A tryptophan in a surface loop, with an aspartate beside it, marked one end of the site addressed on this target, a BLUF domain-containing protein from Actinoplanes. The binder was a helical miniprotein of 69 residues.

Target sequence: MMLSRLLYYSEEHDVGVHGVLRILDEARAGNQREQITGVLAFDRRWFLQCLEGSREVVTRKFLAIARDPRHTGVTLMAFEEVGERLFPDWSMGAINVIDRGSFHPPSMTASSALDTLCGLQAAGATM

Starting binder: SKEEIRKEFLKEVEEIAEKNGLDLSFFKGSFEELYNELEDEEELEFLKELYLKFIEDYVRRKKERRKKQ

Predicted complex (target, then binder):
């Protein structure tokens, strides 16, 4: 019933590109089953992820994410009720920002991180 | 081969885009960026299969939303 949006960042544990692909495939499959939409931006060090779905399901997903050994420093930036999804067509949108030098989630506010994800998604569509 | 995997992916994406009347250029660009980072054919096949699943999920959700218009 209650639609929520969650935003977090974390530091990856040297999973490499193929490791990120496995993470994305697992996230896609799980999100499909659980009616979660979202996007994940990544470079060689940082993950920044947005998840949208029911309050209970998103909470459970985040707890599982926090226990995942493939990253550390999982830091919640925002978790709030929303009226509509920002990424309704995406079970998991993958945004590769490797070699884009200004990507530093710990320096972002929740608002600027969300703007960043929306902007990167839009820029990828035109490239 | 690496190039054959790329050609197969791009061909399938164009077929999906034409069949559904959708712009899938985001997926092609995103695929290319990761394709350039990989050399192993097993990893490249995984990349292709994963991106086709991403596209299938996107197309399904997009068509569902279009029917509500």
């Amino acid at each position: 019933m209650m639609l929520s949006r969650l935003l977090y960042y974390s530091e990856e544990h040297d999973v490499g590109v193929h490791g990120v692909l496995r993470i994305l495939d697992e996230a896609r499959a799980g999100n499909q089953r659980e009616q979660i939409t979202g996007v994940l931006a990544f470079d060689r060090r940082w993950f920044l992820q947005c998840l949208e779905g029911s309050r209970e399901v998103v909470t459970r997903k985040f707890l599982a994410i926090a226990r995942d050994p493939r990253h550390t420093g999982v830091t919640l930036m925002a978790f709030e009720e929303v009226g509509e999804r920002l990424f309704p067509d995406w079970s998991m949108g993958a945004i590769n920002v490797i070699d884009r030098g200004s990507f530093h989630p710990p320096s972002m506010t929740a608002s600027s991180a969300l703007d960043t994800l929306c902007g990167l998604q839009a820029a990828g569509a035109t490239m | 081969s690496k190039e054959e995997i790329r050609k197969e992916f791009l061909k399938e994406v164009e077929e999906i885009a034409e069949k559904n009347g959708l712009d899938l250029s985001f997926f092609k660009g995103s695929f290319e960026e990761l394709y350039n980072e990989l050399e192993d054919e097993e990893e490249l096949e995984f990349l292709k299969e994963l991106y086709l699943k991403f596209i299938e999920d996107y197309v399904r959700r997009k068509k569902e939303r279009r029917k509500k218009q």

All structures and binding outcomes described here were computational estimates, and none was measured.

The binder's second helix reached the target's loop tryptophan, Trp90, and the nearby strands. Its third helix ran along the target helix bearing Leu21, Asp25 and Arg28, then on to target Asp89. Each variant carried substitutions in the binder and was compared with the baseline, the best design up to that point.

The first variant combined Glu33→Phe and Phe54→Met. Glu33 had formed a salt bridge with target Arg100, and Phe54 had rested against target Arg28. The pair was predicted to be severely damaging. No reliable binding mode emerged, so the lost charge pair was only a possible cause.

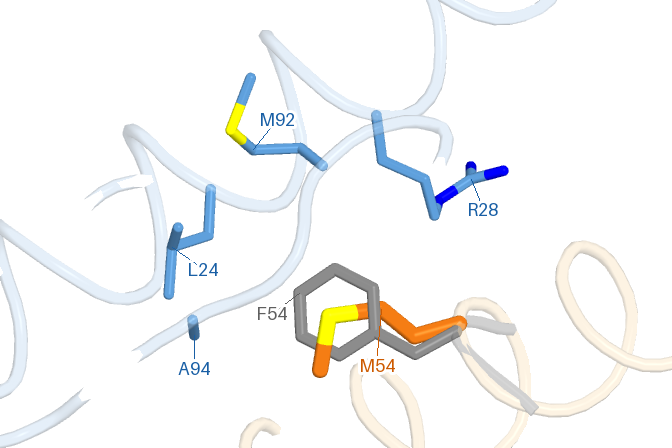
Phe54→Met near target Leu24, Arg28, Met92 and Ala94, with the old side chain gray, the new one orange and target residues blue. The close-ups each come from a single predicted structure, whose polar contacts are dashed; some don't hold up in repeat predictions, and the text doesn't count them.

Ser25→Arg and Arg60→Phe replaced a serine hydrogen-bonded to the backbone of target Ala125 and an arginine that grazed target Gln32. This variant came out far behind in the prediction. Its placement was uncertain, though arginine may have been too long for the serine's spot.

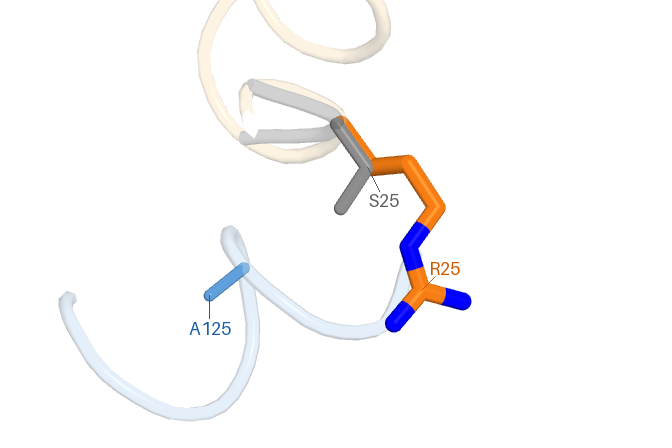
Ser25→Arg beside target Ala125, with the variant laid onto the baseline's pose.

Phe26→Gln came with Glu37→Asp. Phe26 had nestled among target Trp90, Gln121, Gly124 and Ala125, while Glu37 had touched target Val17 and paired with target Arg44. Much weaker binding was predicted, with no dependable pose. A polar amide was probably a poor replacement for a ring lying against tryptophan.

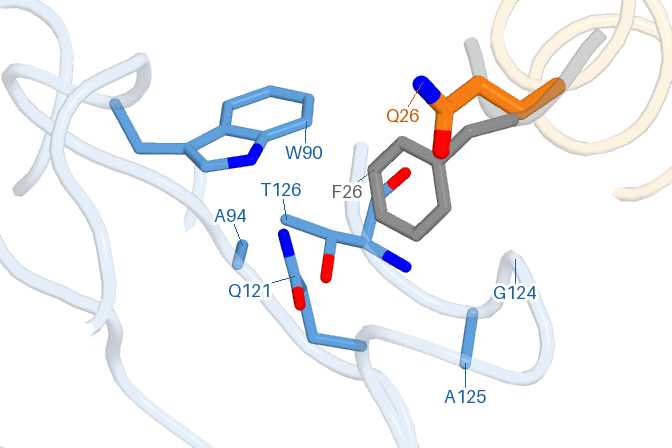
Phe26→Gln among target Trp90, Gln121, Gly124 and Ala125.

In Glu43→Trp with Arg61→Glu, the old glutamate had touched target His18, and the arginine had lain against target Asp89 and hydrogen-bonded to target Ser91. The substitutions were predicted to diminish binding greatly. The complex could not be modelled with confidence, but repulsion between binder Glu61 and target Asp89 was a plausible reason.

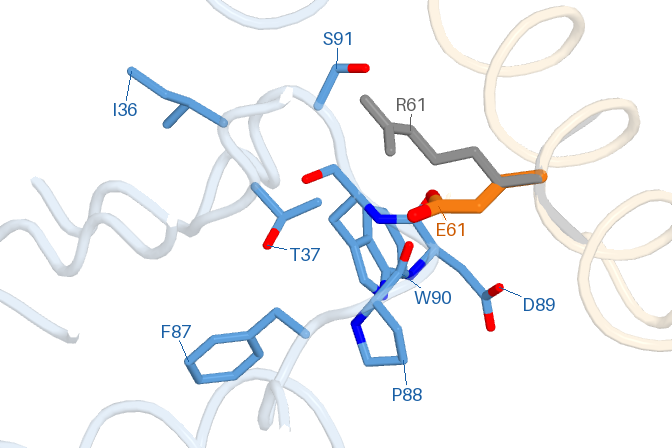
Arg61→Glu near target Asp89, Trp90 and Ser91, with the variant superimposed on the baseline's pose.

Phe54→Trp and Arg60→Tyr altered the ring against target Arg28 and the side chain skimming target Gln32. The prediction put this variant far behind. It found no convincing position on the target, perhaps because tryptophan crowded the space available at position 54.

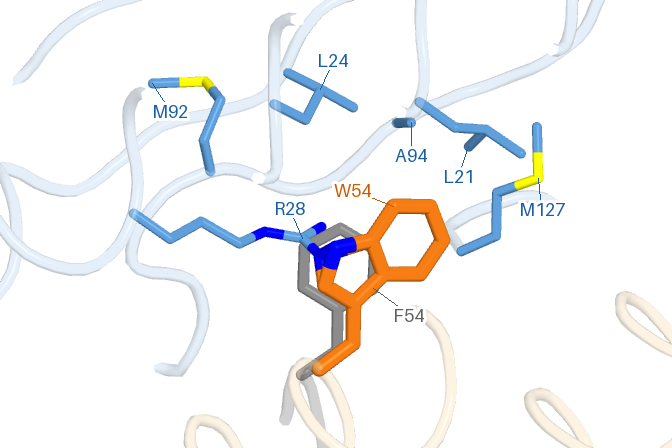
Phe54→Trp near target Leu21, Leu24, Arg28 and Met92.

Glu37→Gln was paired with Phe54→Leu. Besides meeting target Val17 and Arg44, Glu37 had sat near the like charge of target Asp99; Phe54 had leaned on target Arg28. The pair was predicted to be advantageous and became the baseline. Gln37 and Leu54 kept the contacts with target Val17 and Arg28, respectively, and binder Leu50 reached target Leu24. Relief of repulsion may have outweighed the lost salt bridge, or leucine may have let the helices settle together more closely.

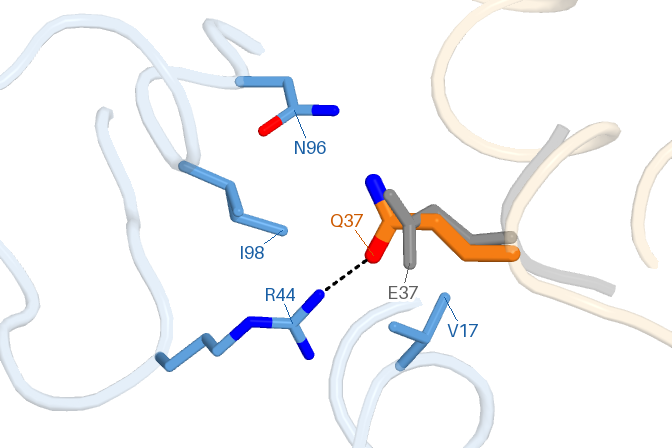
Glu37→Gln with target Val17, Arg44, Asn96 and Ile98.

Phe46→Lys and Arg60→Lys changed a ring spread across target His18, Leu21, Arg22 and Asp25, and the arginine at the edge of target Gln32. Binding was predicted to be far weaker, and no trustworthy pose was found. Lysine probably gave up broad packing while bringing positive charge close to target Arg22.

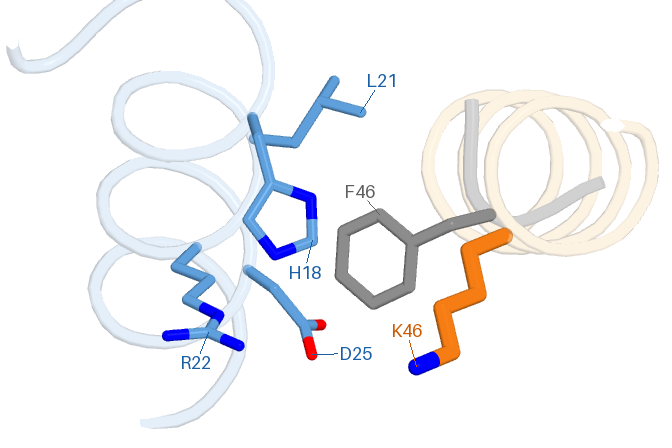
Phe46→Lys facing target His18, Leu21, Arg22 and Asp25.

Phe46→Tyr altered that same ring, alongside Tyr51→Trp at a residue that had only brushed target Ala94. This variant came out ahead in the prediction, and both substitutions were carried forward. Tyr46 preserved the ring's packing and added a hydrogen bond to target Asp25. Trp51 lay against target Leu21, Leu24 and Ala94, although binder Leu50 lost touch with Leu24. Either the new hydroxyl or the indole's fuller coverage of this nonpolar patch could have accounted for the gain.

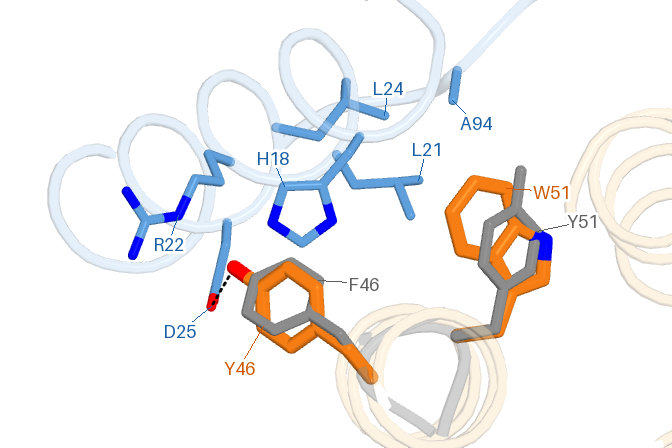
Phe46→Tyr and Tyr51→Trp with target His18, Leu21, Arg22, Leu24, Asp25 and Ala94.

Leu47→Phe and Arg60→Tyr replaced a leucine touching target Leu21 and the arginine near target Gln32. Together they were predicted to be strongly damaging. Both new residues kept the same neighbours, and binder Tyr46 lost contact with target His18. So small a change did not explain the size of the drop.

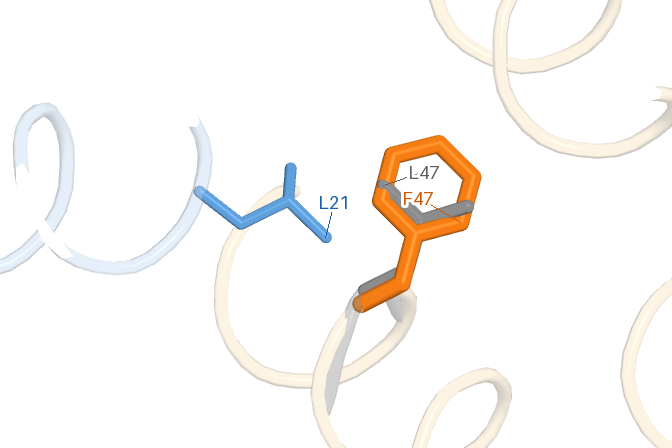
Leu47→Phe beside target Leu21.

Phe26→Met and Leu54→Phe involved the ring beside target Trp90 and the leucine on target Arg28. The variant was predicted to bind much more weakly and could not be placed reliably. Since the starting design had docked with Phe54, suspicion fell more on losing the flat ring at position 26, though neither change was tested alone.

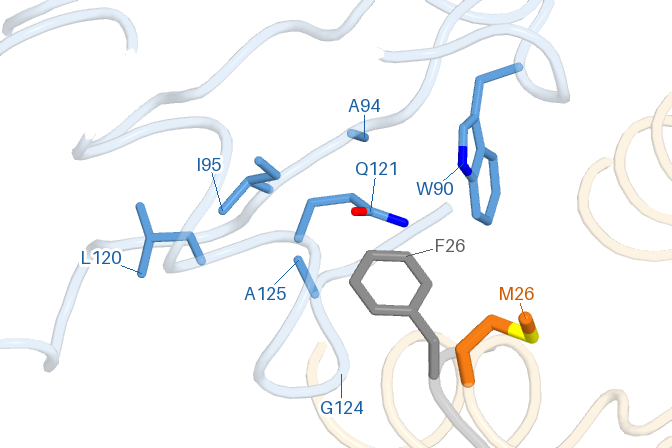
Phe26→Met among target Trp90, Gln121, Gly124 and Ala125.

Lys62→Tyr and Arg65→Leu exchanged residues that had both formed salt bridges with target Asp89, with Arg65 also touching target Pro88. They were predicted to diminish binding sharply. Neither newcomer held a steady contact, and the interface shifted, gaining some contacts while binder Phe26, Leu34 and Trp51 lost others. The positive charges had probably anchored this end of the helix.

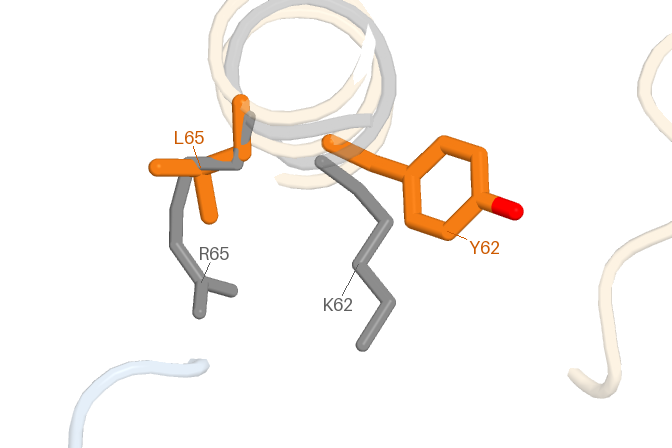
Lys62→Tyr and Arg65→Leu, with the old binder laid onto the new pose and no target residue near enough to draw.

Phe26→Arg was combined with Lys53→Arg. Phe26 had occupied its niche by target Trp90, and Lys53 had lain against target Arg28 despite their like charges. In the prediction, the variant fell far behind. Arg53 formed a salt bridge with target Asp25, but Arg26 retained only target Trp90, and binder Trp51 left target Leu24 and Ala94. New contacts with target Met127 apparently did not make up for the disrupted packing.

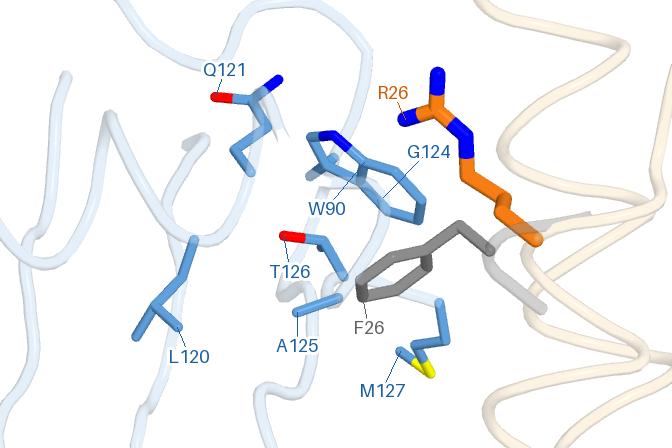
Phe26→Arg near target Trp90, Gln121, Gly124, Ala125 and Met127.

Leu50→Ile and Arg61→Asn changed a leucine resting on target Leu21 and Asp25 and an arginine contacting target Asp89 and Ser91. The pair was predicted to boost binding and entered the baseline. Ile50 kept the same partners, while Asn61 hydrogen-bonded to target Gln32, Ser91 and the backbone of Asp89. Elsewhere, binder Tyr46 lost target Asp25, and binder Glu43 lost target His18. The short amide, able both to donate and to accept hydrogen bonds, may have suited the loop, although isoleucine could also have contributed.

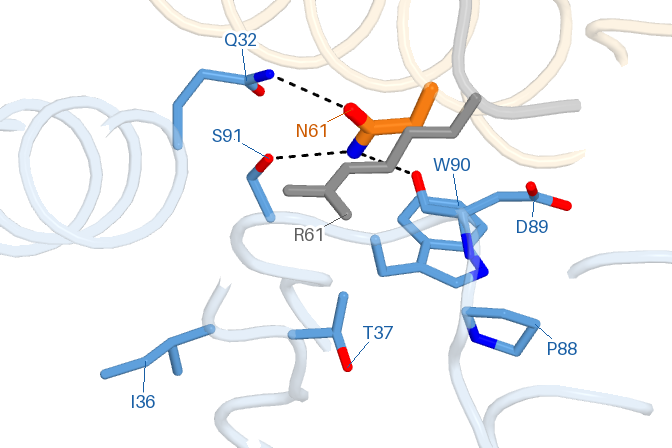
Arg61→Asn with target Gln32, Asp89, Trp90 and Ser91.

Ser25→Pro and Asn61→Arg replaced a serine, by then hydrogen-bonded to the backbone of target Met127, and the asparagine linking target Gln32 to the loop. Weaker binding was predicted. Pro25, which had no hydrogen-bond donor, merely grazed target Ala125. Arg61 bonded to target Ser91 and the backbones of target Asn31 and Ile36, but these contacts seemingly did not offset what was lost.

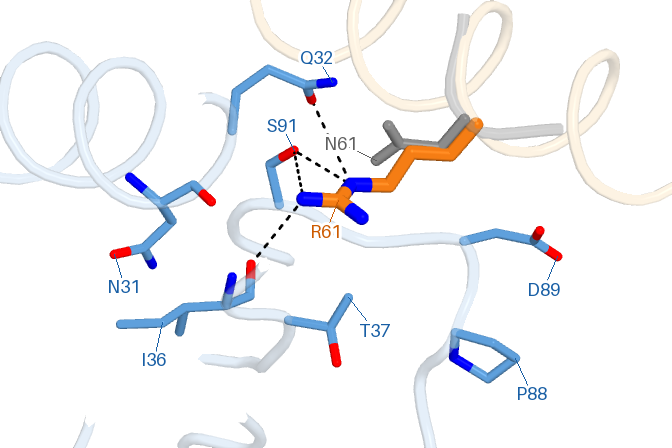
Asn61→Arg among target Asn31, Gln32, Ile36, Asp89 and Ser91.

Phe26→Asn and Phe27→Leu altered adjacent rings that had both pressed against target Trp90. The variant came out behind in the prediction. Asn26 scarcely reached target Gly124, whereas Leu27 kept target Trp90 and added target Met127. The vacated niche at position 26 was the likelier cause, consistent with the other replacements there.

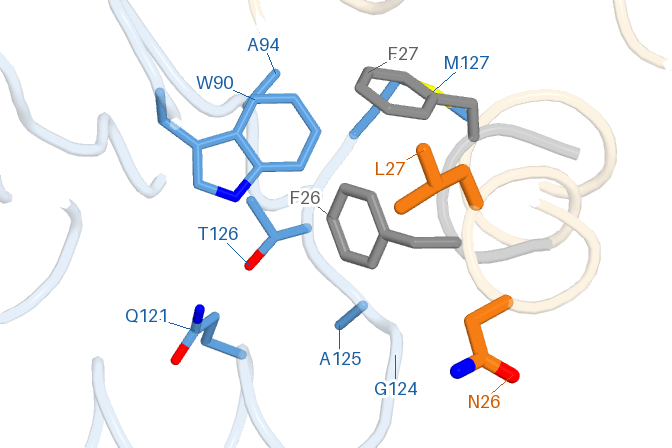
Phe26→Asn and Phe27→Leu near target Trp90, Gly124 and Met127.

Glu33→Tyr and Tyr58→His changed the salt-bridge partner of target Arg100 and a ring lying on target Asp89 and Trp90. This combination was predicted to be damaging. Tyr33 met target Asn96, Ile98 and Arg100 and bonded to the Ile98 backbone, while His58 kept its predecessor's partners and bonded to the backbone of target Asp89. The added contacts may have been worth less than the charge pair or the larger ring at position 58.

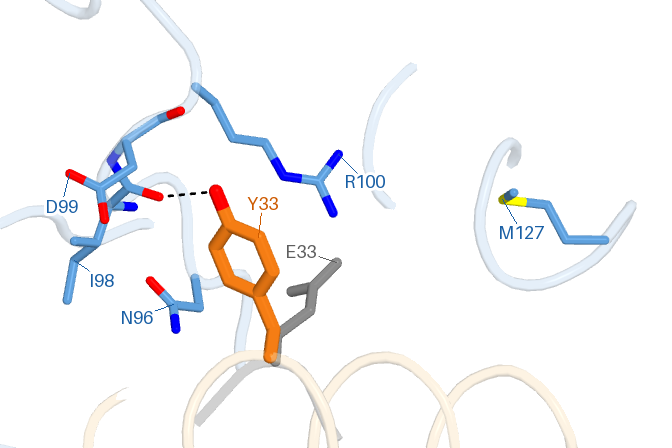
Glu33→Tyr with target Asn96, Ile98, Asp99 and Arg100.

Glu33→Leu and Leu38→Val replaced the glutamate paired with target Arg100 and a loop leucine touching target Val17. The variant was predicted to bind far more weakly. Leu33 turned up against target Glu56 and Thr59, and Val38 against target Leu63, away from the original site. The move suggested that the old side chains had helped to position the binder.

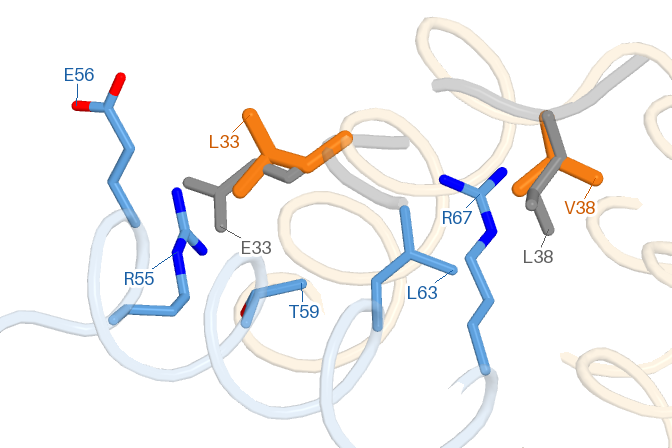
Glu33→Leu and Leu38→Val near target Glu56, Thr59 and Leu63, with the old binder laid onto the new pose.

The best design overall carried Glu37→Gln, Phe46→Tyr, Leu50→Ile, Tyr51→Trp, Phe54→Leu and Arg61→Asn. It came out far ahead of the starting binder in the prediction, with a confidently modelled interface.

Final binder: SKEEIRKEFLKEVEEIAEKNGLDLSFFKGSFEELYNQLEDEEELEYLKEIWLKLIEDYVRNKKERRKKQ

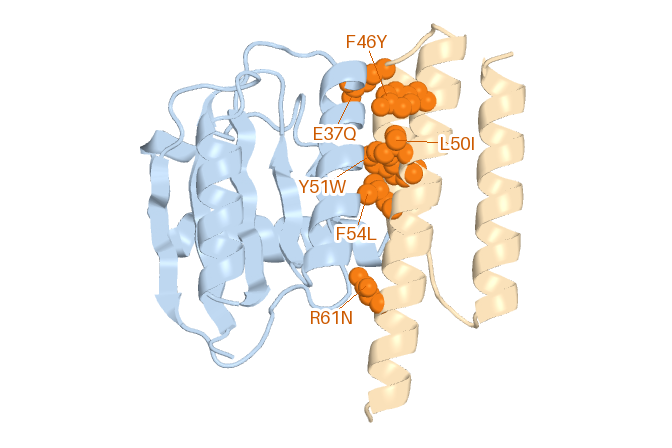
The whole final complex, with the target pale blue, the binder pale orange and side chains that differ from the start as orange spheres.

Because substitutions always came in pairs, preferences at single positions remained inferences. The predictions favored an aromatic cluster around target Trp90, made of binder Phe27, Tyr58 and especially Phe26. Along the target helix bearing Leu21 and Arg28, they favored binder Tyr46 and Trp51 together with aliphatic side chains at positions 47, 50 and 54. Around this core, they favored binder Glu33 opposite target Arg100, a neutral amide at 37, a small hydrogen-bonding residue at 25, asparagine at 61, and positive charges at 62 and 65 facing target Asp89. They disfavored variants that removed the ring at binder position 26 or 46, put bulkier rings at 47 or 54, placed an acid at 61, or gave up the salt bridges to target Asp89 or Arg100, even when new contacts appeared elsewhere.